# Designing a nanobody against an Enterobacter agglomerans conjugal transfer protein

Target sequence: MKLSATAVALLCLTASYAAPSYAKDPCATVMCMYGKVTGNSGGDDCKGPEKDFFDIVKKKKGKFQASKTSDARKTFLVECKGADPSSIAEIISKFGRSS

Starting nanobody: QVQLVETGGGLVQAGGSLRLSCAASGRTFDIHSVAWFRQAPGTEREFVALIAFRDLLFYADSVKGRFVISRDNDKNMAYLQMNSLKSEDTAIYYCGAATKKYLKNPFSEEAVDYWGQGTQVTVSS

Computed backbone of the complex, before any changes:
């Protein structure tokens, strides 16, 4: 029976295929936020990456949680595996606790 | 309108060092980032190192701690110092330049606007 080989191939394609999706880009955010650290405001290309950083906010009963916010922002930036850790530390030192 | 030329490739024993150079000419003031990529036979071109805007540094995990990217903007040169070389480092090395200050997907070939011709690095055991 040769019908089972065709059905298995079709099932494998449907079961294992995950369409690629655009995720937030931690590496772009590292670049744009490092630009801010060095006193150079990002252009339009940095609007999204900077928003991705500052939109990470932790609150408790409606109150801004600076330390938890900083930790969450660092967790996002370290997803950029290639980035120099000292550059991430500079970004978090300057902007990690800001609202 | 930018030309890139790599030099410094060659044959080296494992554990040895090489320094690659990338000379840029043309409209070089438009360049904001320089990257090195490499390609071994039968593989896709892969990211090695990037020196981005304000000298922000990025490295592939496979080369971190062994390779050092740098540049000299006065001479329009970028460099890749390769130490503790392994046979797995055997590849054609390409320098690439980007004209945007801030890159999306900076480890992708699509981030590069200009490519050099490549230089062969061969690491013998």
């Amino acid at each position: 029976m040769k019908l089972s080989a065709t059905a298995v191939a079709l099932l494998c394609l449907t079961a294992s295929y995950a369409a690629p999706s655009y995720a937030k880009d931690p590496c772009a955010t590292v670049m744009c936020m490092y630009g801010k650290v060095t006193g150079n405001s990002g252009g339009d290309d940095c609007k999204g990456p900077e928003k991705d950083f500052f939109d990470i906010v932790k609150k408790k009963k409606g109150k801004f949680q600076a330390s938890k916010t900083s930790d969450a922002r660092k967790t996002f930036l370290v997803e950029c595996k290639g980035a120099d850790p000292s550059s991430i530390a500079e970004i978090i030192s300057k902007f990690g606790r800001s609202s | 309108q930018v030309q890139l030329v790599e030099t410094g490739g060659g044959l080296v024993q494992a554990g040895g060092s090489l320094r690659l150079s990338c000379a840029a000419s043309g409209r070089t003031f438009d360049i904001h980032s320089v990257a090195w990529f490499r390609q071994a036979p039968g593989t896709e071109r892969e990211f090695v190192a990037l020196i981005a805007f304000r000298d922000l540094l990025f490295y592939a995990d496979s080369v971190k701690g062994r390779f050092v990217i740098s540049r000299d903007n006065d001479k329009n040169m970028a460099y890749l110092q390769m130490n503790s070389l392994k046979s797995e480092d055997t590849a054609i090395y390409y320098c690439g330049a980007a004209t945007k200050k801030y890159l999306k997907n900076p480890f992708s070939e699509e981030a590069v606007d200009y490519w050099g011709q490549g230089t062969q690095v061969t690491v013998s055991s």

The site on this conjugal transfer protein includes a helical stretch from Cys27 to Thr38, nearby Asp25, and the segments Asn40 to Cys46 and Cys80 to Ser87. All mutations are in the nanobody, and numbering runs sequentially along each chain. Structures and binding effects alike are computed, so experiments might show something different.

## 1. L103R and P106H

Is this pair of CDR3 mutations likely to raise or lower affinity?

Prediction: Likely neither; affinity probably holds. Neither this candidate nor the starting design has a reliable placement on the target, so there are no contacts to compare. The pair is dropped.

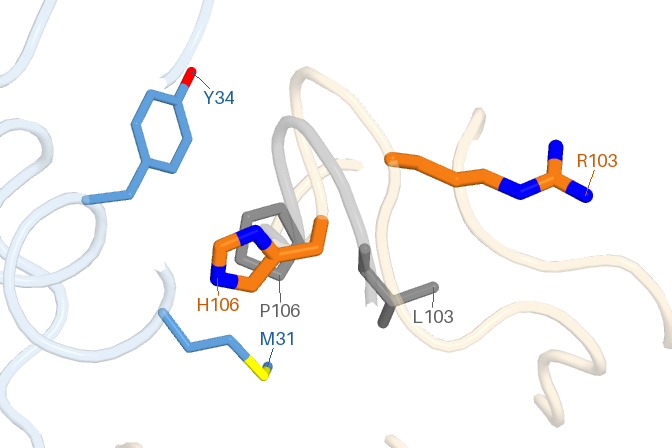
L103R and P106H near target Met31 and Tyr34, with the old binder overlaid on the new pose, old side chains gray, new ones orange and target residues blue. These views use one predicted model apiece and draw its polar contacts as dashes; the text goes by what most predictions agree on, which may be fewer bonds.

## 2. L50M, Y102D and P106S

Could you say whether L50M in CDR2, with Y102D and P106S in CDR3, is likely to hurt the interaction?

Prediction: No, it probably stays the same. The binding mode remains uncertain, and the starting design stays.

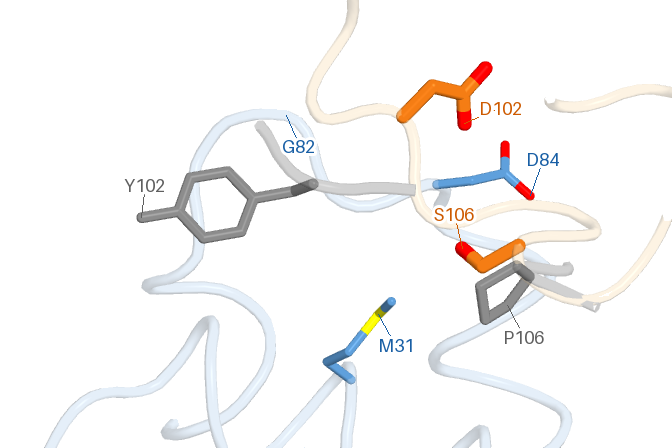
Y102D and P106S near target Met31, Gly82 and Asp84, overlaid in the new pose.

## 3. L57H, K100Y and P106D

Is it true that L57H in CDR2, with K100Y and P106D in CDR3, would leave binding unaffected?

Prediction: Yes, modelled binding is essentially unaffected. This third replacement of binder Pro106 also comes without a settled pose, and nothing is kept.

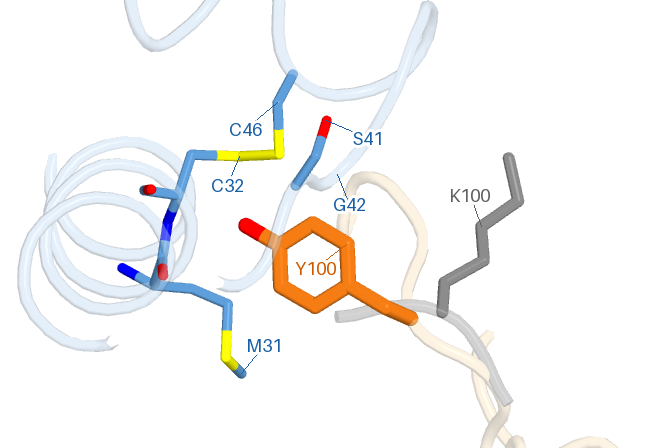
K100Y near target Met31, Cys32 and Cys46, overlaid in the new pose.

## 4. K100P

Is the K100P candidate likely to gain or lose affinity?

Prediction: Neither is expected. Proline removes a charge and restricts the CDR3 backbone, but the placement stays unresolved and the starting design remains.

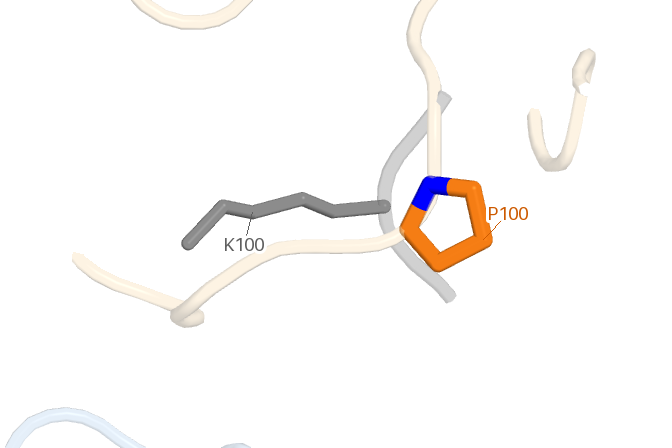
K100P, with no target residue near enough to draw.

## 5. K104R

Is K104R in CDR3 likely to hurt the interaction?

Prediction: No, it is predicted to help greatly. The nanobody now takes a defined pose, with its Arg104 just grazing target Asp25. Arginine keeps the positive charge, and its broad guanidinium group may suit the carboxylate better, though so light a contact hardly explains the size of the gain. This becomes the best design so far.

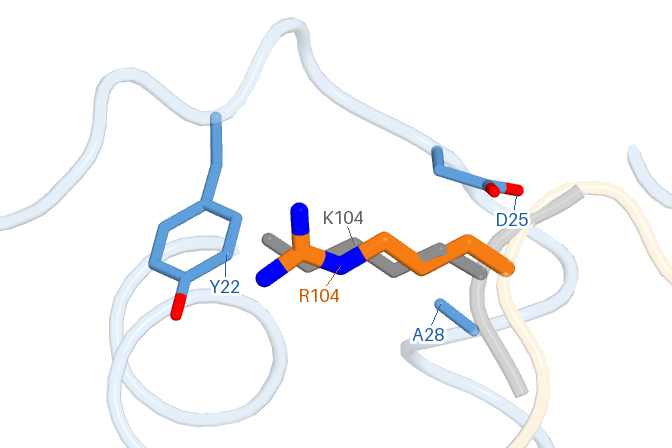
K104R beside target Tyr22, Asp25 and Ala28.

## 6. K101W

Would K101W in CDR3 leave binding unaffected?

Prediction: No, computed binding drops sharply. Binder Lys101 has no consistent target partner, yet with tryptophan the pose becomes uncertain. The contacts do not explain why, and the mutation is dropped.

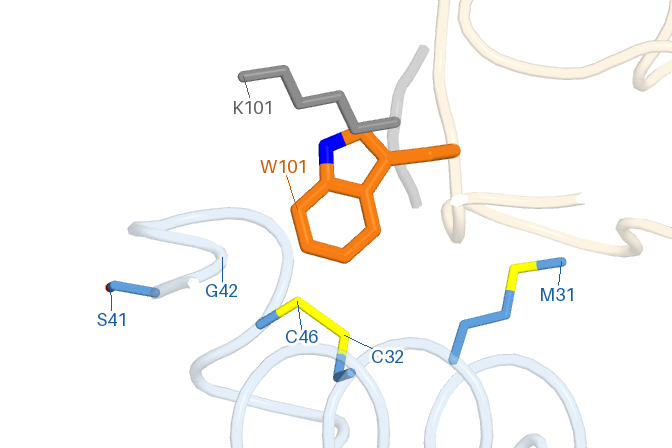
K101W laid onto the earlier pose, near target Met31, Cys32 and Cys46.

## 7. L57T

Is L57T in CDR2 likely to raise or lower affinity?

Prediction: It is expected to lower it. Binder Leu57 makes a backbone-to-backbone hydrogen bond with target Asp84, whereas Thr57 makes one with target Gly43 in a different pose. The side chain may influence how the loop settles even though the backbone does the bonding. Leucine stays.

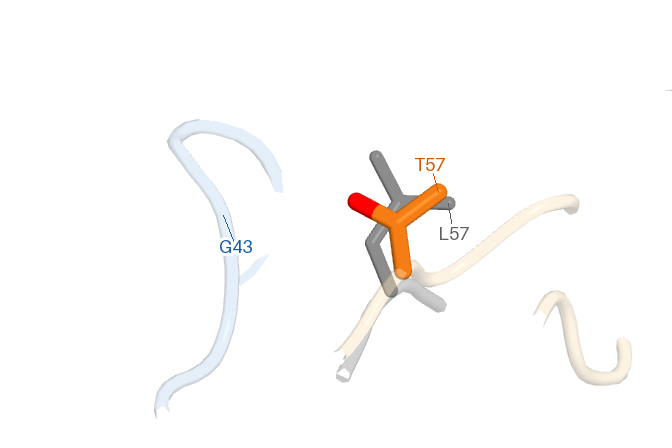
L57T beside target Gly43, overlaid in the new pose.

## 8. Y102V, L103I and N105G

Could these CDR3 mutations hurt the interaction?

Prediction: No, they are predicted to help. Binder Tyr102 lies against target Met31, Cys32, Gly35, Gly42 and Cys46, while the smaller valine sits on target Ala28 and Cys32. Binder position 103 still meets target Met31, and position 105 keeps its backbone hydrogen bond to target Asp25.

Elsewhere, binder Phe53 gains target Ser41, binder Arg54 gains target Tyr34 and Asn40, and binder Pro106 leaves target Cys27 and Met31. CDR2 may be seating more closely, but no single mutation can take the credit. All three are carried forward.

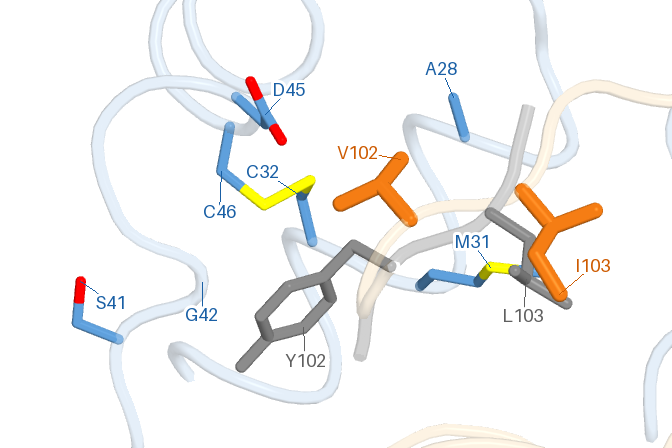
Y102V and L103I near target Ala28, Met31, Cys32 and Cys46.

## 9. L56H and Y59G

Is it true that this CDR2 pair would leave binding unaffected?

Prediction: No, modelled binding falls steeply. Binder Leu56 rests on hydrophobic target Val30, Met31 and Tyr34, and binder Tyr59 pairs its backbone with that of target Gly82. Neither replacement holds a lasting contact. The pose shifts, also breaking the bond from binder Leu57 to target Asp84. Polar histidine or flexible glycine could be responsible, and neither is kept.

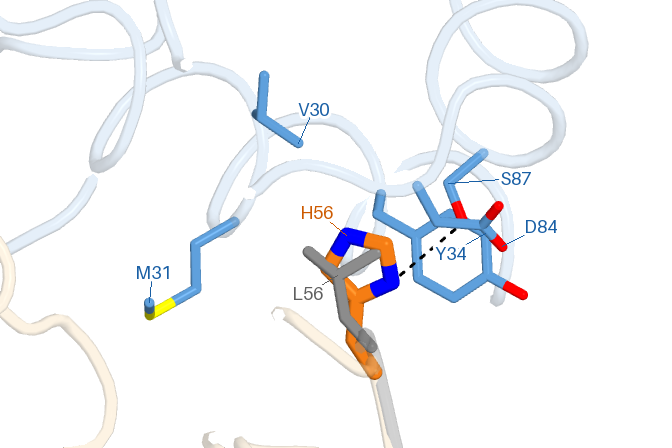
L56H near target Val30, Met31 and Tyr34.

## 10. V102F

Is the V102F candidate likely to gain or lose affinity?

Prediction: A large loss is expected. Binder Val102 fits against target Ala28 and Cys32, while phenylalanine leaves no dependable pose. The ring may crowd the present CDR3, but tyrosine fits here in an earlier design, so size alone is not the explanation. Valine stays.

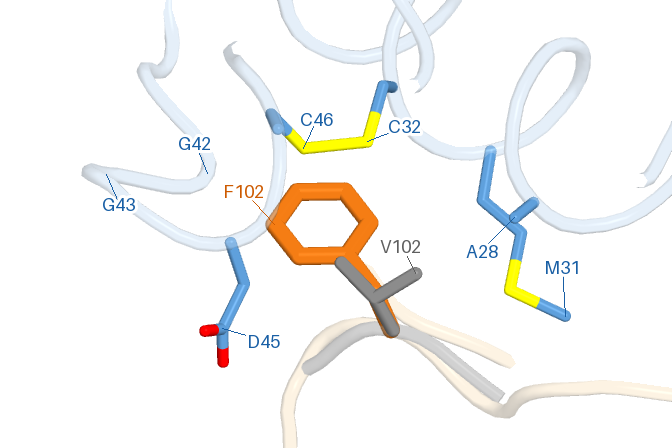
V102F laid onto the earlier pose, near target Ala28, Cys32 and Asp45.

## 11. A52P and G105Y

Are A52P in CDR2 and G105Y in CDR3 likely to hurt the interaction?

Prediction: Yes, the predicted harm is severe. Binder Pro52 presses on target Met31, which alanine only brushes, and binder Tyr105 keeps the backbone bond to target Asp25. Binder Lys64 also gains a hydrogen bond to the backbone of target Lys81. However, binder Phe53, Arg54 and Arg104 lose their packing against target Ser41, Tyr34 and Asp25, respectively. Those losses may outweigh the gains, and the pair is discarded.

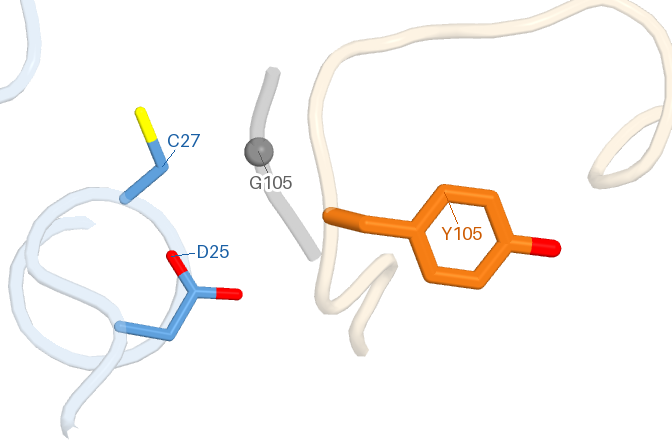
G105Y beside target Asp25 and Cys27.

## 12. L56S

Would L56S in CDR2 leave binding unaffected?

Prediction: No, computed binding drops a long way. Serine gives up leucine's hold on target Val30, Met31 and Tyr34, and only skims target Cys32 in a shifted pose. Binder Phe53 and Arg54 lose packing too. A small polar group probably cannot cover this hydrophobic patch, so leucine stays.

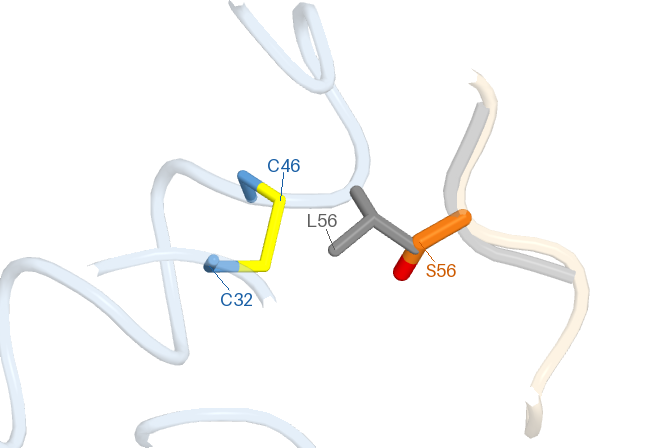
L56S near target Cys32 and Cys46, overlaid in the new pose.

## 13. R104L

Is R104L in CDR3 likely to raise or lower affinity?

Prediction: It is expected to lower it greatly. In the best design so far, binder Arg104 lies against target Asp25 and forms a salt bridge with it. Uncharged leucine instead meets target Val30 and Ala83 as the pose moves. The charge pair probably helps orient the nanobody, and arginine is retained.

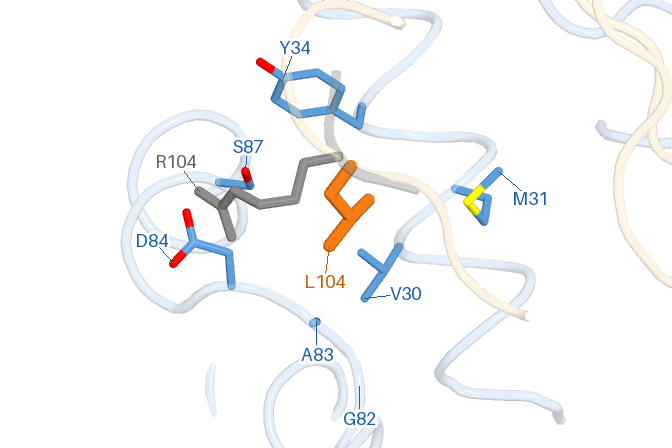
R104L near target Val30 and Ala83, overlaid in the new pose.

## 14. Y59R

Could you say whether Y59R in CDR2 is likely to hurt the interaction?

Prediction: No, it probably stays the same. Both residues make the backbone-to-backbone hydrogen bond with target Gly82, which suggests that the main chain matters more here than the ring. With no gain, tyrosine stays.

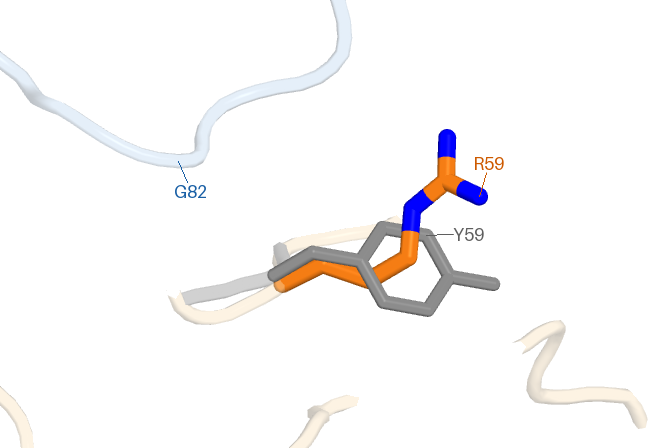
Y59R beside target Gly82.

## 15. L56G

Is it true that L56G would leave binding unaffected?

Prediction: No, modelled binding is far weaker. Glycine has no side chain to offer target Val30, Met31 and Tyr34. The pose shifts, and binder Phe53 and Arg54 again lose packing. As with serine, this points to binder Leu56 as an anchor, and it is kept.

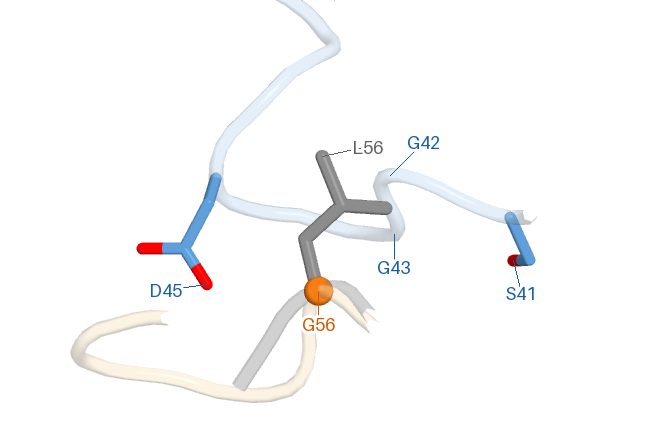
L56G near target Ser41, Gly42, Gly43 and Asp45, overlaid in the new pose.

## 16. R54N

Is R54N in CDR2 likely to raise or lower affinity?

Prediction: It is expected to raise it. Binder Arg54 leans on target Tyr34 and Asn40 and hydrogen-bonds to target Thr38. Asparagine keeps the contact with target Asn40 and bonds to the backbone of target Met31. A short neutral amide may fit beside the helix more easily than a long charged chain. R54N is carried forward.

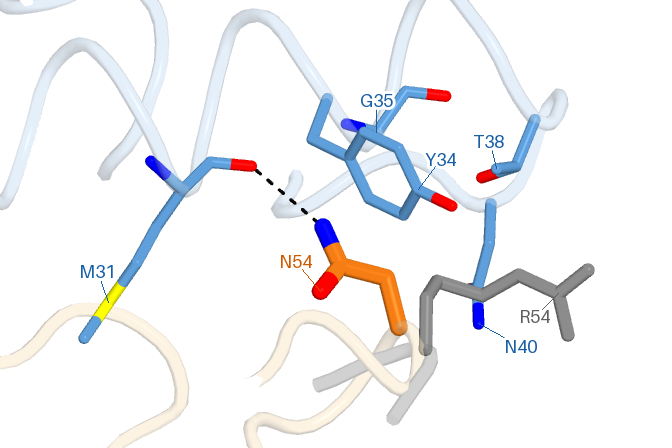
R54N among target Met31, Tyr34, Thr38 and Asn40.

## 17. F53P and K101W

Are F53P in CDR2 and K101W in CDR3 likely to hurt the interaction?

Prediction: No, together they are predicted to help. Binder Phe53 lies along target Asn40 to Gly42, with a backbone hydrogen bond to that Asn40, while proline only brushes target Met31. Binder Lys101 meets just target Gly42, but tryptophan spreads over target Met31, Cys32, Ser41, Gly42 and Cys46. Binder Asn54 trades its bond to target Met31 for bonds to target Thr38 and the Asn40 backbone.

K101W alone fares poorly in candidate 6, so context seems to matter. Removing the phenyl ring may make room for tryptophan, although the other mutations adopted since could also contribute. Both are kept.

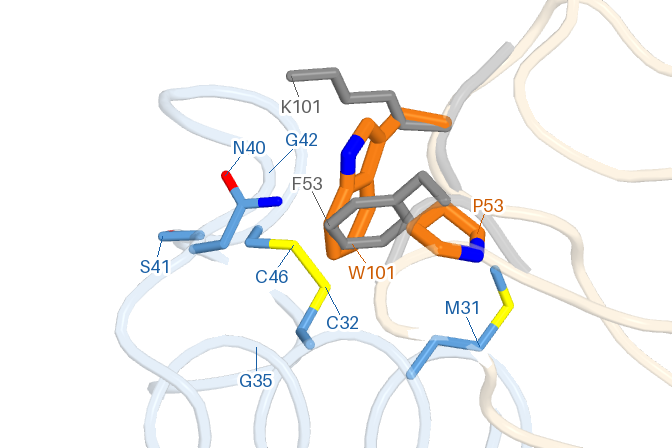
K101W and F53P near target Met31, Cys32, Asn40, Gly42 and Cys46.

## 18. L56I, Y59I and I103Y

Would L56I and Y59I in CDR2, with I103Y in CDR3, leave binding unaffected?

Prediction: No, computed binding drops heavily. Beforehand, binder Leu56 covers its hydrophobic patch, binder Tyr59 bonds to target Gly82, and binder Ile103 lightly touches target Cys27, Ala28 and Met31. Afterward, the nanobody cannot be reliably placed. Branching near the backbone or added bulk may interfere, but the effects cannot be separated. None is kept.

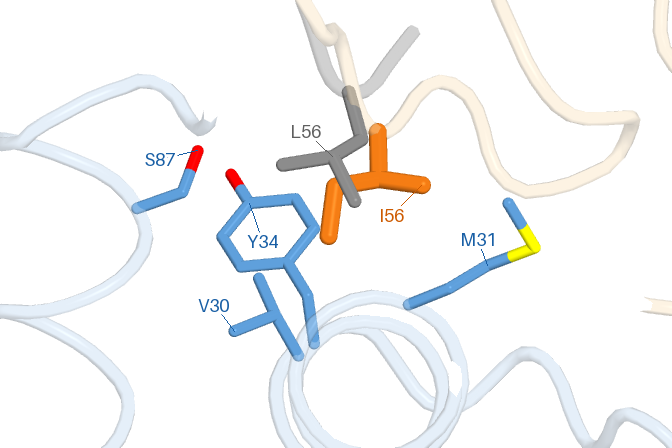
L56I near target Val30, Met31, Tyr34 and Ser87.

## What the target wants from a binder

Candidate 17 is the best design overall, with predicted binding far better than at the start. It carries F53P, R54N, K101W, Y102V, L103I, K104R and N105G.

Final nanobody: QVQLVETGGGLVQAGGSLRLSCAASGRTFDIHSVAWFRQAPGTEREFVALIAPNDLLFYADSVKGRFVISRDNDKNMAYLQMNSLKSEDTAIYYCGAATKWVIRGPFSEEAVDYWGQGTQVTVSS

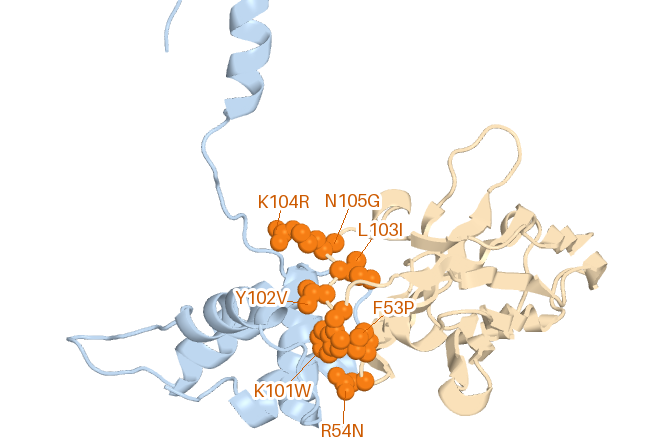
The final complex, with the target pale blue, the binder pale orange and side chains that differ from the start as orange spheres.

In CDR2, the predictions favor leucine at 56 against target Val30, Met31 and Tyr34, and a compact hydrogen-bonding asparagine at 54 beside target Thr38 and Asn40. Binder Phe58 adds packing from target Met31 across to Cys80, Gly82 and Ala83, while binder positions 57 and 59 pair their backbones with target Asp84 and Gly82.

In CDR3, they favor arginine at 104 for a salt bridge to target Asp25, which also bonds to the backbone of binder Gly105. Valine at 102 sits on target Ala28, Cys32 and Asp45, and binder Phe107 covers target Cys27. Tryptophan at 101 supplies broad packing, but is favored only in the later design with binder Pro53.

The predictions argue against serine or glycine at binder position 56, threonine at 57, phenylalanine in place of valine at 102, and exchanging the charge at 104 for leucine.